A binder to this site on the CYTH domain-containing protein from Acholeplasmataceae faced a mixed chemical problem. Aromatic and aliphatic side chains offered a surface to bury, but among them lay arginines, lysines and glutamates, whose charges are costly to remove from water without a partner.

Target sequence: MATTNRDLRTLLTLEEYERILPNFSNPDLQTNHYFDTARFSLKAEDCSLRVRERETLELVFKIKKSYETITFSDIITKEQLEKMIESGDLPKGDVRPEVKKIIKDQKLVNFMSLSTIRLFMQCKNGIVYLDKSTYCGITDYELYYNPTTNYYQGRKEFVELIKDFGILYKKCEKKIVRTYEALKRFN

Starting minibinder, 87 residues: GDKEDKKEAAELAKEAKKLPKDFRNIMRFLVAYVQDGLKGDKDKKKEAKEVLKVLRKMKKGTPKEKKKANAAIAKFYLKAGGKSDDD

A model of the two together, with the target as the first chain:
């Protein structure tokens, strides 16, 4: 059997989530609002634009090149975020000129938003994230192992962790993909 | 015609405001895609009209047509928006 390149993550049932929850701490609530033009002009240039909503609001623009990512960011206000969502108006700062180089006169649109409550558990070879995500009228739960030493030791620890927690492995796509697929079940 | 399609897109934009929060940005985005394409060249108009047909089926289709329309929208997002590594 060929080795897969899947991330070390599994979906959870509500029962599994609630059962393992006491092992995790430091809740971090974040909402990500994703922006592009109607024609995905930023994505076409391997760029991404989002507002990450935590205790502060961070406008983040990433330019992905062959083997590096260049990041521009600004701290913005709730009013500025509301203007971006309503009309596509970018606030002044480090991000605006870089985005404008690509989109010129095109209008930005908020094409997807998702909210996650993330808790943490430190392991020997990685940090485990426990996520409760809400999008498109559904809620799901995810356990994600982020290796900090090396992938193979992390994978071994992940396998033992889900066994010890009594979790049945369930294939878990990335959150943004799950958000898109949820549209299939809207009706 | 083009005039009727633009009017229909504008009506859908107003109706999108009445949707549950979770679907407002999705409908707002799809309507923006249609409105942008209807102002564009022949190819963009064709693409916009195809999405507008899908939106009509989401609104007024049979259950089977709505399910197919929803699958088409999911496929559109998956292809156009891609699989981001930002998560």
């Amino acid at each position: 059997m060929a080795t897969t390149n899947r991330d070390l993550r599994t979906l959870l049932t509500l029962e599994e989530y609630e059962r393992i929850l006491p092992n995790f701490s430091n809740p971090d609530l974040q909402t990500n609002h994703y922006f592009d033009t109607a024609r995905f002009s930023l994505k076409a240039e391997d760029c991404s634009l989002r507002v990450r909503e935590r205790e502060t609001l961070e406008l983040v623009f990433k330019i992905k090149k062959s083997y590096e990512t260049i990041t521009f960011s600004d701290i913005i206000t709730k009013e500025q975020l509301e203007k971006m969502i309503e009309s596509g108006d970018l606030p002044k700062g480090d991000v605006r000129p870089e985005v404008k180089k690509i989109i010129k006169d095109q209008k930005l649109v908020n094409f997807m938003s998702l909210s996650t409550i993330r808790l943490f558990m430190q392991c020997k070879n990685g940090i485990v994230y426990l996520d409760k995500s809400t999008y498109c009228g559904i809620t799901d739960y995810e356990l994600y192992y982020n290796p900090t030493t090396n992938y193979y030791q992390g994978r071994k620890e992940f396998v033992e962790l889900i066994k010890d927690f009594g979790i049945l492995y369930k294939k878990c796509e990335k959150k943004i993909v799950r958000t898109y697929e949820a549209l299939k079940r809207f009706n | 015609g083009d005039k009727e399609d633009k009017k229909e897109a504008a009506e859908l934009a107003k109706e999108a405001k009445k949707l549950p929060k979770d679907f407002r940005n999705i409908m707002r985005f799809l309507v923006a895609y249609v409105q942008d394409g209807l102002k564009g060249d022949k190819d963009k108009k064709k693409e916009a009209k195809e999405v507008l047909k899908v939106l009509r089926k989401m609104k007024k289709g049979t259950p089977k047509e709505k399910k197919k329309a929803n699958a088409a929208i999911a496929k559109f997002y998956l292809k156009a928006g891609g699989k981001s590594d930002d998560d």

In the starting model, binder helices 2 and 4 covered the target's nonpolar F40, V109, F111, M112, Y180 and L183. Helices 2 and 3 met target R39, and an acidic tail reached several target lysines.

All structures and effects on binding described here came from computation, not experiment. Each design made one substitution in the best sequence so far, called the reference.

## Design 1: F76L

F76L, in binder helix 4, was predicted to weaken binding. Neither phenylalanine nor leucine held a steady contact with the target, yet helix 2 changed its contacts. Binder I26 lost target M112 and binder F29 lost target V109, while binder N25 gained contacts along target N110 to M112. The ring may have supported the binder's own core, and with it the placement of the binding helices.

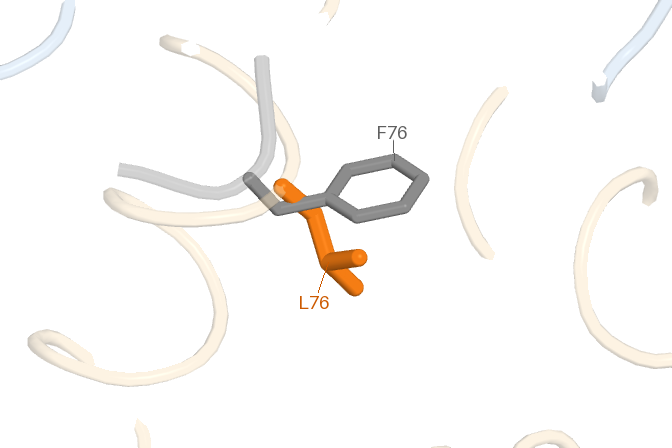
F76L, with the old side chain gray and the new one orange; target residues, blue in other close-ups, are too distant to be drawn. Only one of the repeated predictions is pictured each time, with dashes for its possible hydrogen bonds; only those that persist from model to model count as bonds in the text.

## Design 2: K44E

The charge reversal K44E in helix 3 was predicted to be tolerated, without displacing the reference. Glutamate might have been expected to pair with target R39, but it only lay against it, as lysine had, and formed no salt bridge. Elsewhere, binder D22 lost its hydrogen bond to the backbone of target G137.

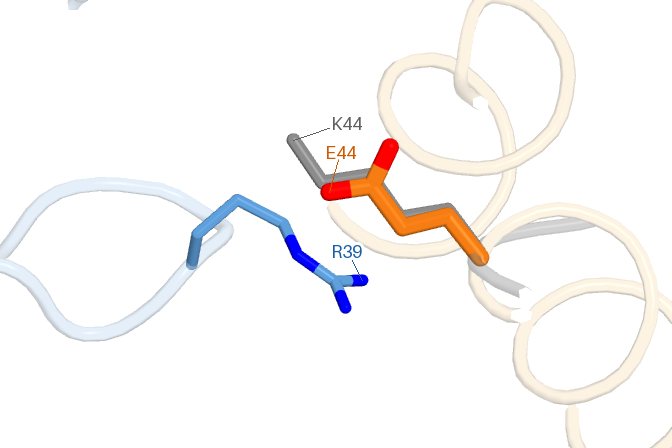
K44E beside target R39.

## Design 3: G1S

G1S, at the binder's amino terminus, scored level with the reference and was not kept. Neither residue engaged the target steadily. A salt bridge between binder D86 and target K62 disappeared, suggesting that this tail contact contributed little.

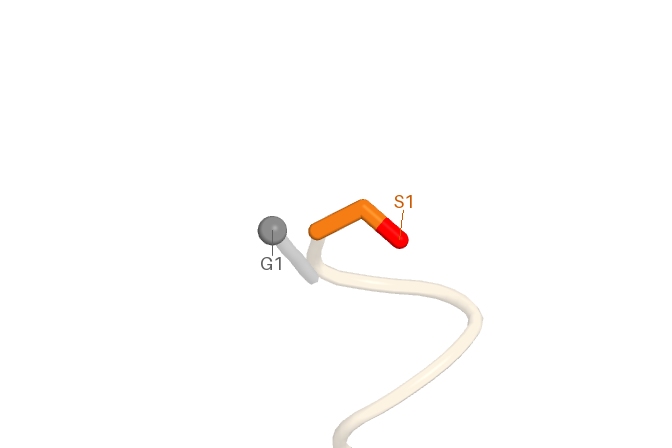
G1S, with no target residue near enough to draw.

## Design 4: G37F

In helix 2, G37F was predicted to be severely damaging. Glycine had only grazed target R39, and with phenylalanine the binder could not be placed reliably on the target. A large ring may not have fitted where there had been no side chain, although there were no dependable new contacts to confirm this.

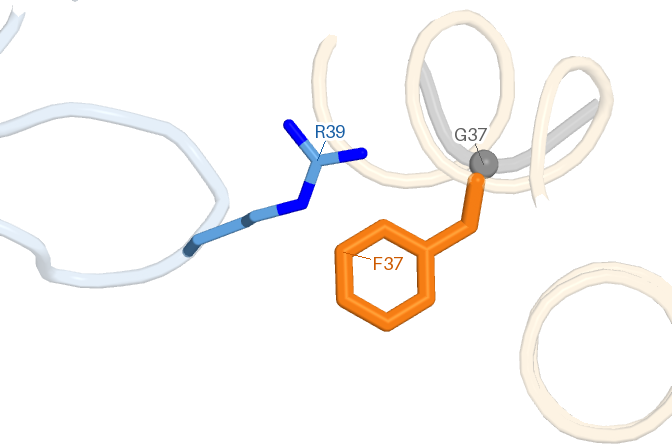
G37F with target R39.

## Design 5: Y77L

The modelled interface deteriorated sharply with Y77L in helix 4. Tyrosine had nestled against target F111, M112, Y180 and L183 while hydrogen bonding to the backbone of F111. Leucine retained only the contact with Y180. Shorter and lacking a hydroxyl, it apparently could neither span this nonpolar patch nor satisfy the polar backbone group within it.

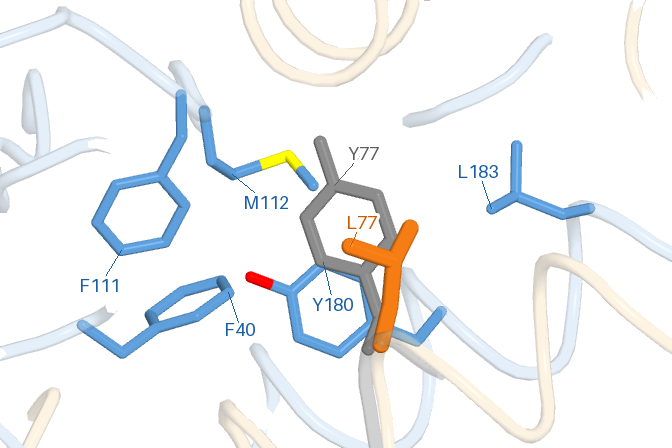
Y77L among target F40, F111, M112, Y180 and L183.

## Design 6: D87R

D87R, at the tip of the binder's tail, scored far below the reference. Aspartate had rested against target K175, forming a salt bridge and a hydrogen bond to its backbone. Arginine paired with target D131 instead, but came close to the positive charge of target R118. That repulsion, along with contacts lost at binder D22, I26 and D36, plausibly outweighed the new pair and some added helix 4 packing.

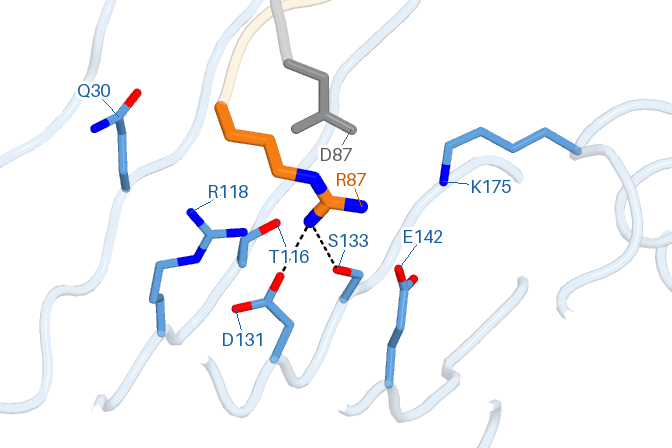
D87R with target residues including R118, D131 and K175.

## Design 7: A71L

Weaker binding was predicted for A71L in helix 4. Alanine had scarcely reached target K184, whereas leucine packed against it. Meanwhile, binder D86 lost its salt bridge to target K62, and binder D87 lost its packing and hydrogen bond with target K175. Whether these distant changes caused the decline was unclear, but the extra bulk brought no net benefit.

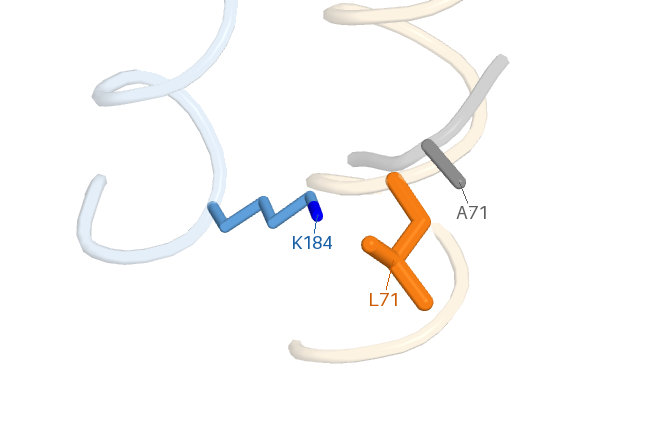
A71L next to target K184.

## Design 8: L78R

L78R, also in helix 4, was predicted to be damaging. Leucine's contact with target Y180 gave way to a salt bridge with target E181, and binder K83 came away from target V177. An exposed ion pair competes with water, so it was probably a poor exchange for nonpolar packing against an aromatic ring.

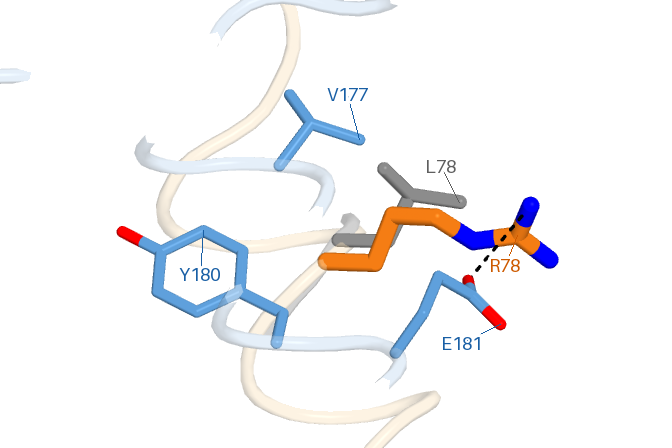
L78R with target V177, Y180 and E181.

## Design 9: M58L

M58L, in helix 3, was predicted to strengthen binding and became the new reference. Methionine had merely brushed target N187, while leucine settled against target F186. A branched, less flexible hydrocarbon side chain may have suited that ring better. The gain came even though binder D22 and D87 lost their hydrogen bonds to the target backbone, suggesting that neither bond was essential.

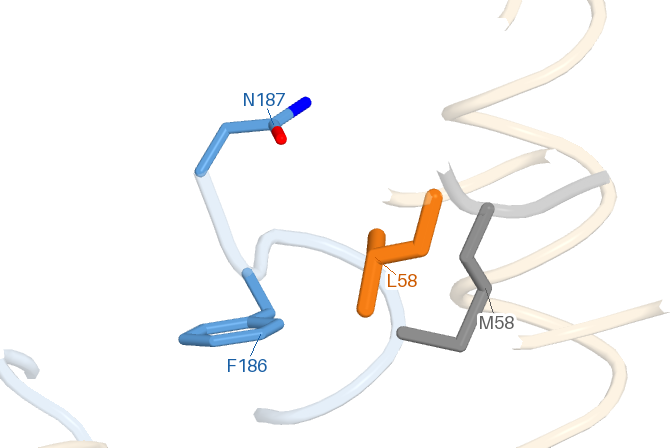
M58L beside target F186 and N187.

## Design 10: G1S

Repeated with M58L in place, G1S was again predicted to be neutral. The terminal residue still had no lasting partner on the target, and no other contacts changed, so glycine stayed.

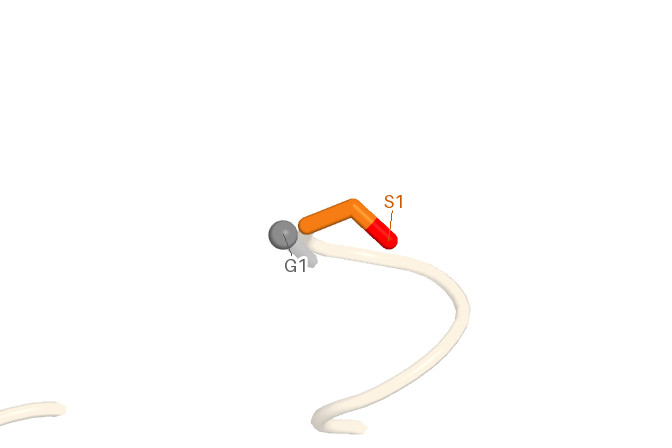
G1S, with no target residue within drawing distance.

## Design 11: E47K

With E47K in helix 3, the modelled interface deteriorated. Glutamate had formed a salt bridge with target R39, whereas lysine found no steady partner. Binder Y33 also lost its hydrogen bond to R39. The acid may therefore have done two jobs, balancing the arginine's charge and holding it in position for the tyrosine.

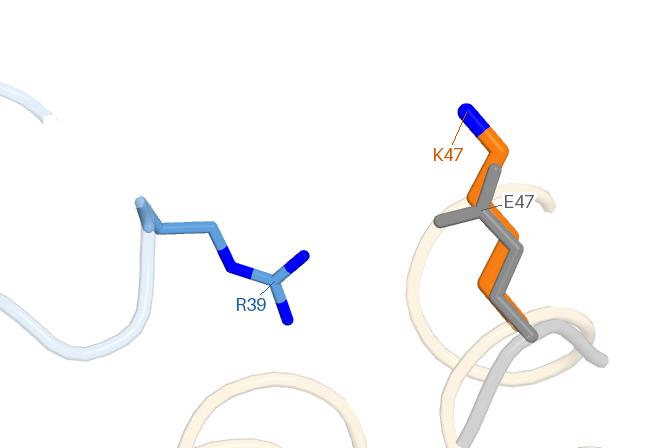
E47K and target R39.

## Design 12: F76L

On the M58L background, F76L scored far below the reference. Position 76 again made no steady target contact, but this time the binder shifted on the site. Binder F29, D36 and K44 lost their packing against target V109, A38 and R39, respectively, while binder N25 and A74 gained contacts. The movement was consistent with an indirect, structural role for the phenylalanine.

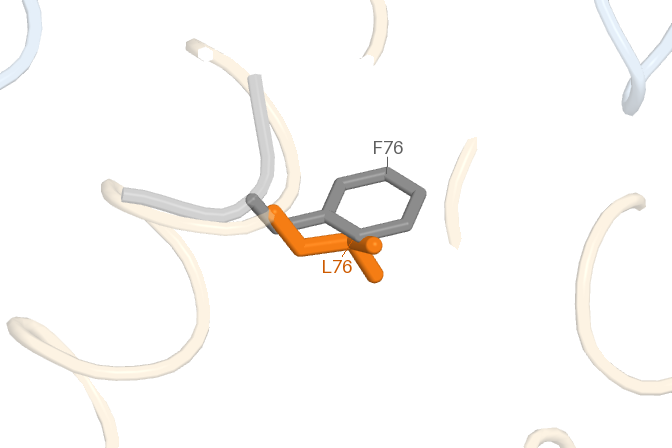
F76L, with no target residue close enough to show.

## Design 13: V54I

V54I in helix 3 was predicted to be tolerated and was not carried forward. Neither side chain touched the target consistently. The binder seemed to accommodate the extra carbon without passing any change to the interface.

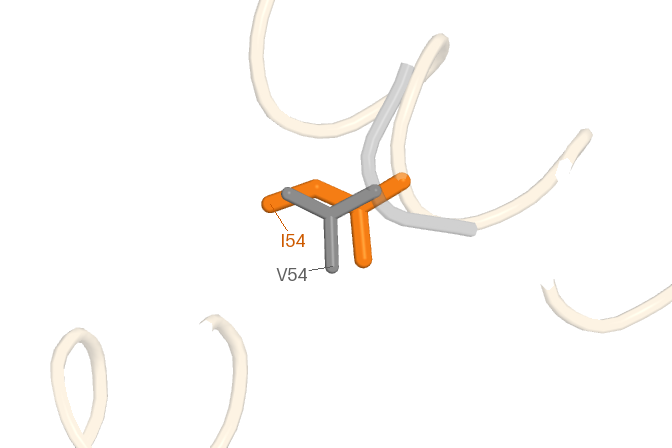
V54I, with the target too distant to be drawn.

## Design 14: L78K

L78K was predicted to weaken binding. Unlike arginine, lysine preserved leucine's contact with target Y180 while adding a salt bridge to target E181, so the contacts alone did not explain the result. Perhaps a flexible, charged chain covered the ring less effectively, or paid more to shed water than the ion pair returned.

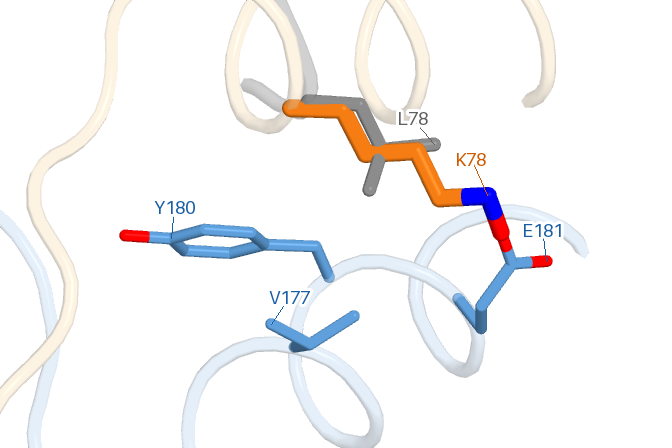
L78K near target V177, Y180 and E181.

## Design 15: L78V

The modelled interface deteriorated greatly with L78V. Valine touched target I176 in place of Y180. Binder K79 gained a backbone hydrogen bond to target K43, but binder K83 lost target V177 and binder D85 lost its salt bridge to target K174. Being nonpolar was apparently insufficient. Together with the arginine and lysine results, this suggested that leucine's reach, shape and lack of charge all mattered.

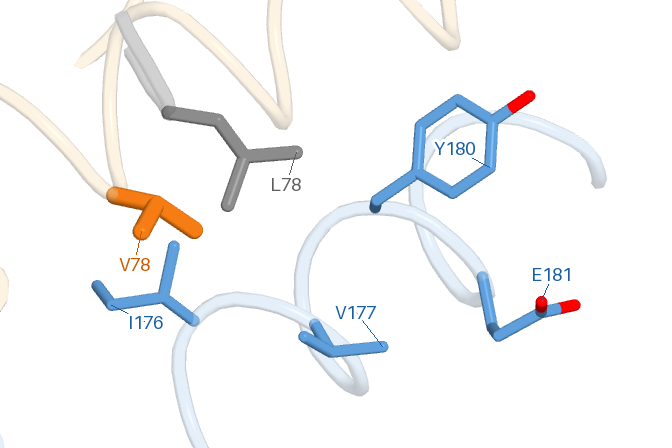
L78V with target I176, V177, Y180 and E181.

## Design 16: Y77R

Y77R was predicted to be highly damaging. No reliable bound arrangement emerged, so arginine's contacts could not be compared with those tyrosine had made around target F111 and M112. Arginine had the length that leucine lacked, but would presumably have brought a charge into nonpolar surroundings. Both replacements pointed to a need for a large, neutral, aromatic side chain.

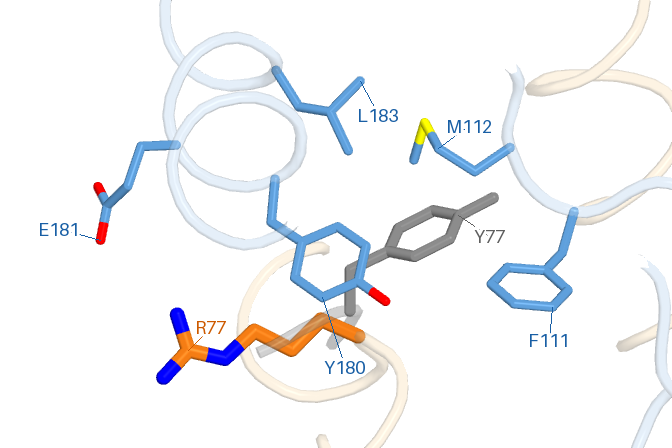
Y77R laid onto the earlier design's pose, with target F111, M112, Y180, E181 and L183.

## Design 17: L19A

L19A, in the loop between helices 1 and 2, was predicted to be advantageous and joined M58L in the reference. Neither leucine nor alanine contacted the target steadily, but binder R28 gained a hydrogen bond to the backbone of target E86. The smaller side chain may have let the loop and helix 2 settle differently, although the contacts did not establish that link.

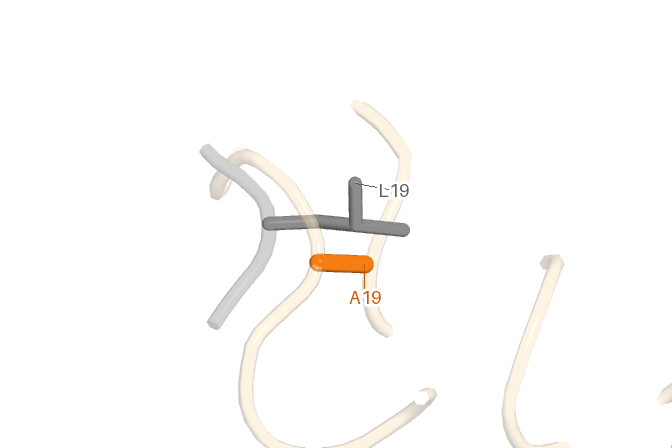
L19A, with no target residue near enough to appear.

## Design 18: F76L

Combined with L19A and M58L, F76L was predicted to weaken binding greatly. Position 76 remained without a steady target partner, and the binder shifted again. Binder N25 gained contacts along target N110 to M112, but binder I26 lost M112, and binder R28 lost both its hydrogen bond and its salt bridge to target E86. A penalty on each background supported the inference that F76 helped orient the binding surface.

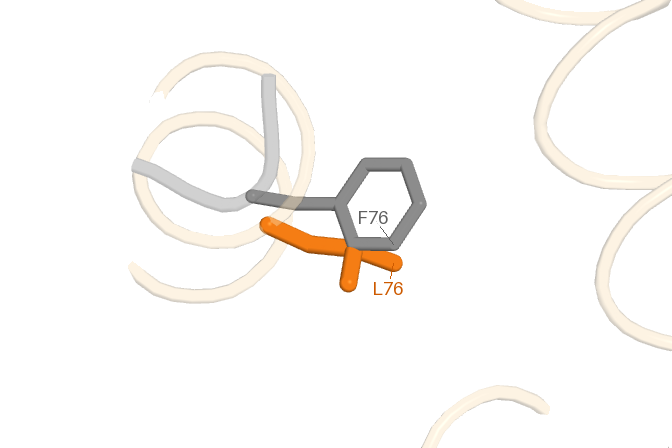
F76L, with no target residue in drawing range.

## The resulting binder

The best overall was design 17, which carried L19A and M58L. It scored far above the starting sequence, and its interface was predicted with confidence.

Final sequence: GDKEDKKEAAELAKEAKKAPKDFRNIMRFLVAYVQDGLKGDKDKKKEAKEVLKVLRKLKKGTPKEKKKANAAIAKFYLKAGGKSDDD

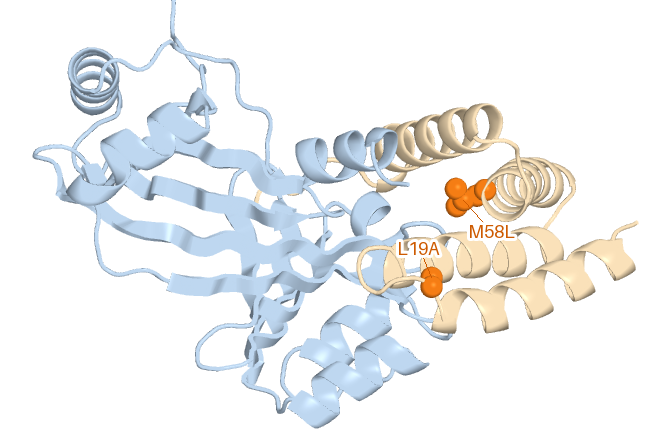
The final complex, with the target pale blue, the binder pale orange and the side chains changed by L19A and M58L as orange spheres.

## What the target wanted from a binder

The predictions favored well-fitted, uncharged side chains over the target's nonpolar surface: tyrosine at binder position 77 against target F111, M112, Y180 and L183, leucine at 78 against target Y180, and leucine at 58 against target F186. Binder F23, I26 and F29 extended this packing in the model, although they were never varied.

Around target R39, the predictions favored an acid at binder position 47, accompanied by the untested Y33 and D36. They also preferred aspartate to arginine at binder position 87. Its partner changed from target K175 at the start to R9 in the final model, suggesting a general fit between an acidic tail and a basic region.

Away from direct contact, the predictions favored phenylalanine at binder position 76 and alanine at 19. They argued against added bulk at 37 and 71, smaller side chains at 76, 77 and 78, and positive charge at 47, 77, 78 and 87, even where that charge made a new salt bridge.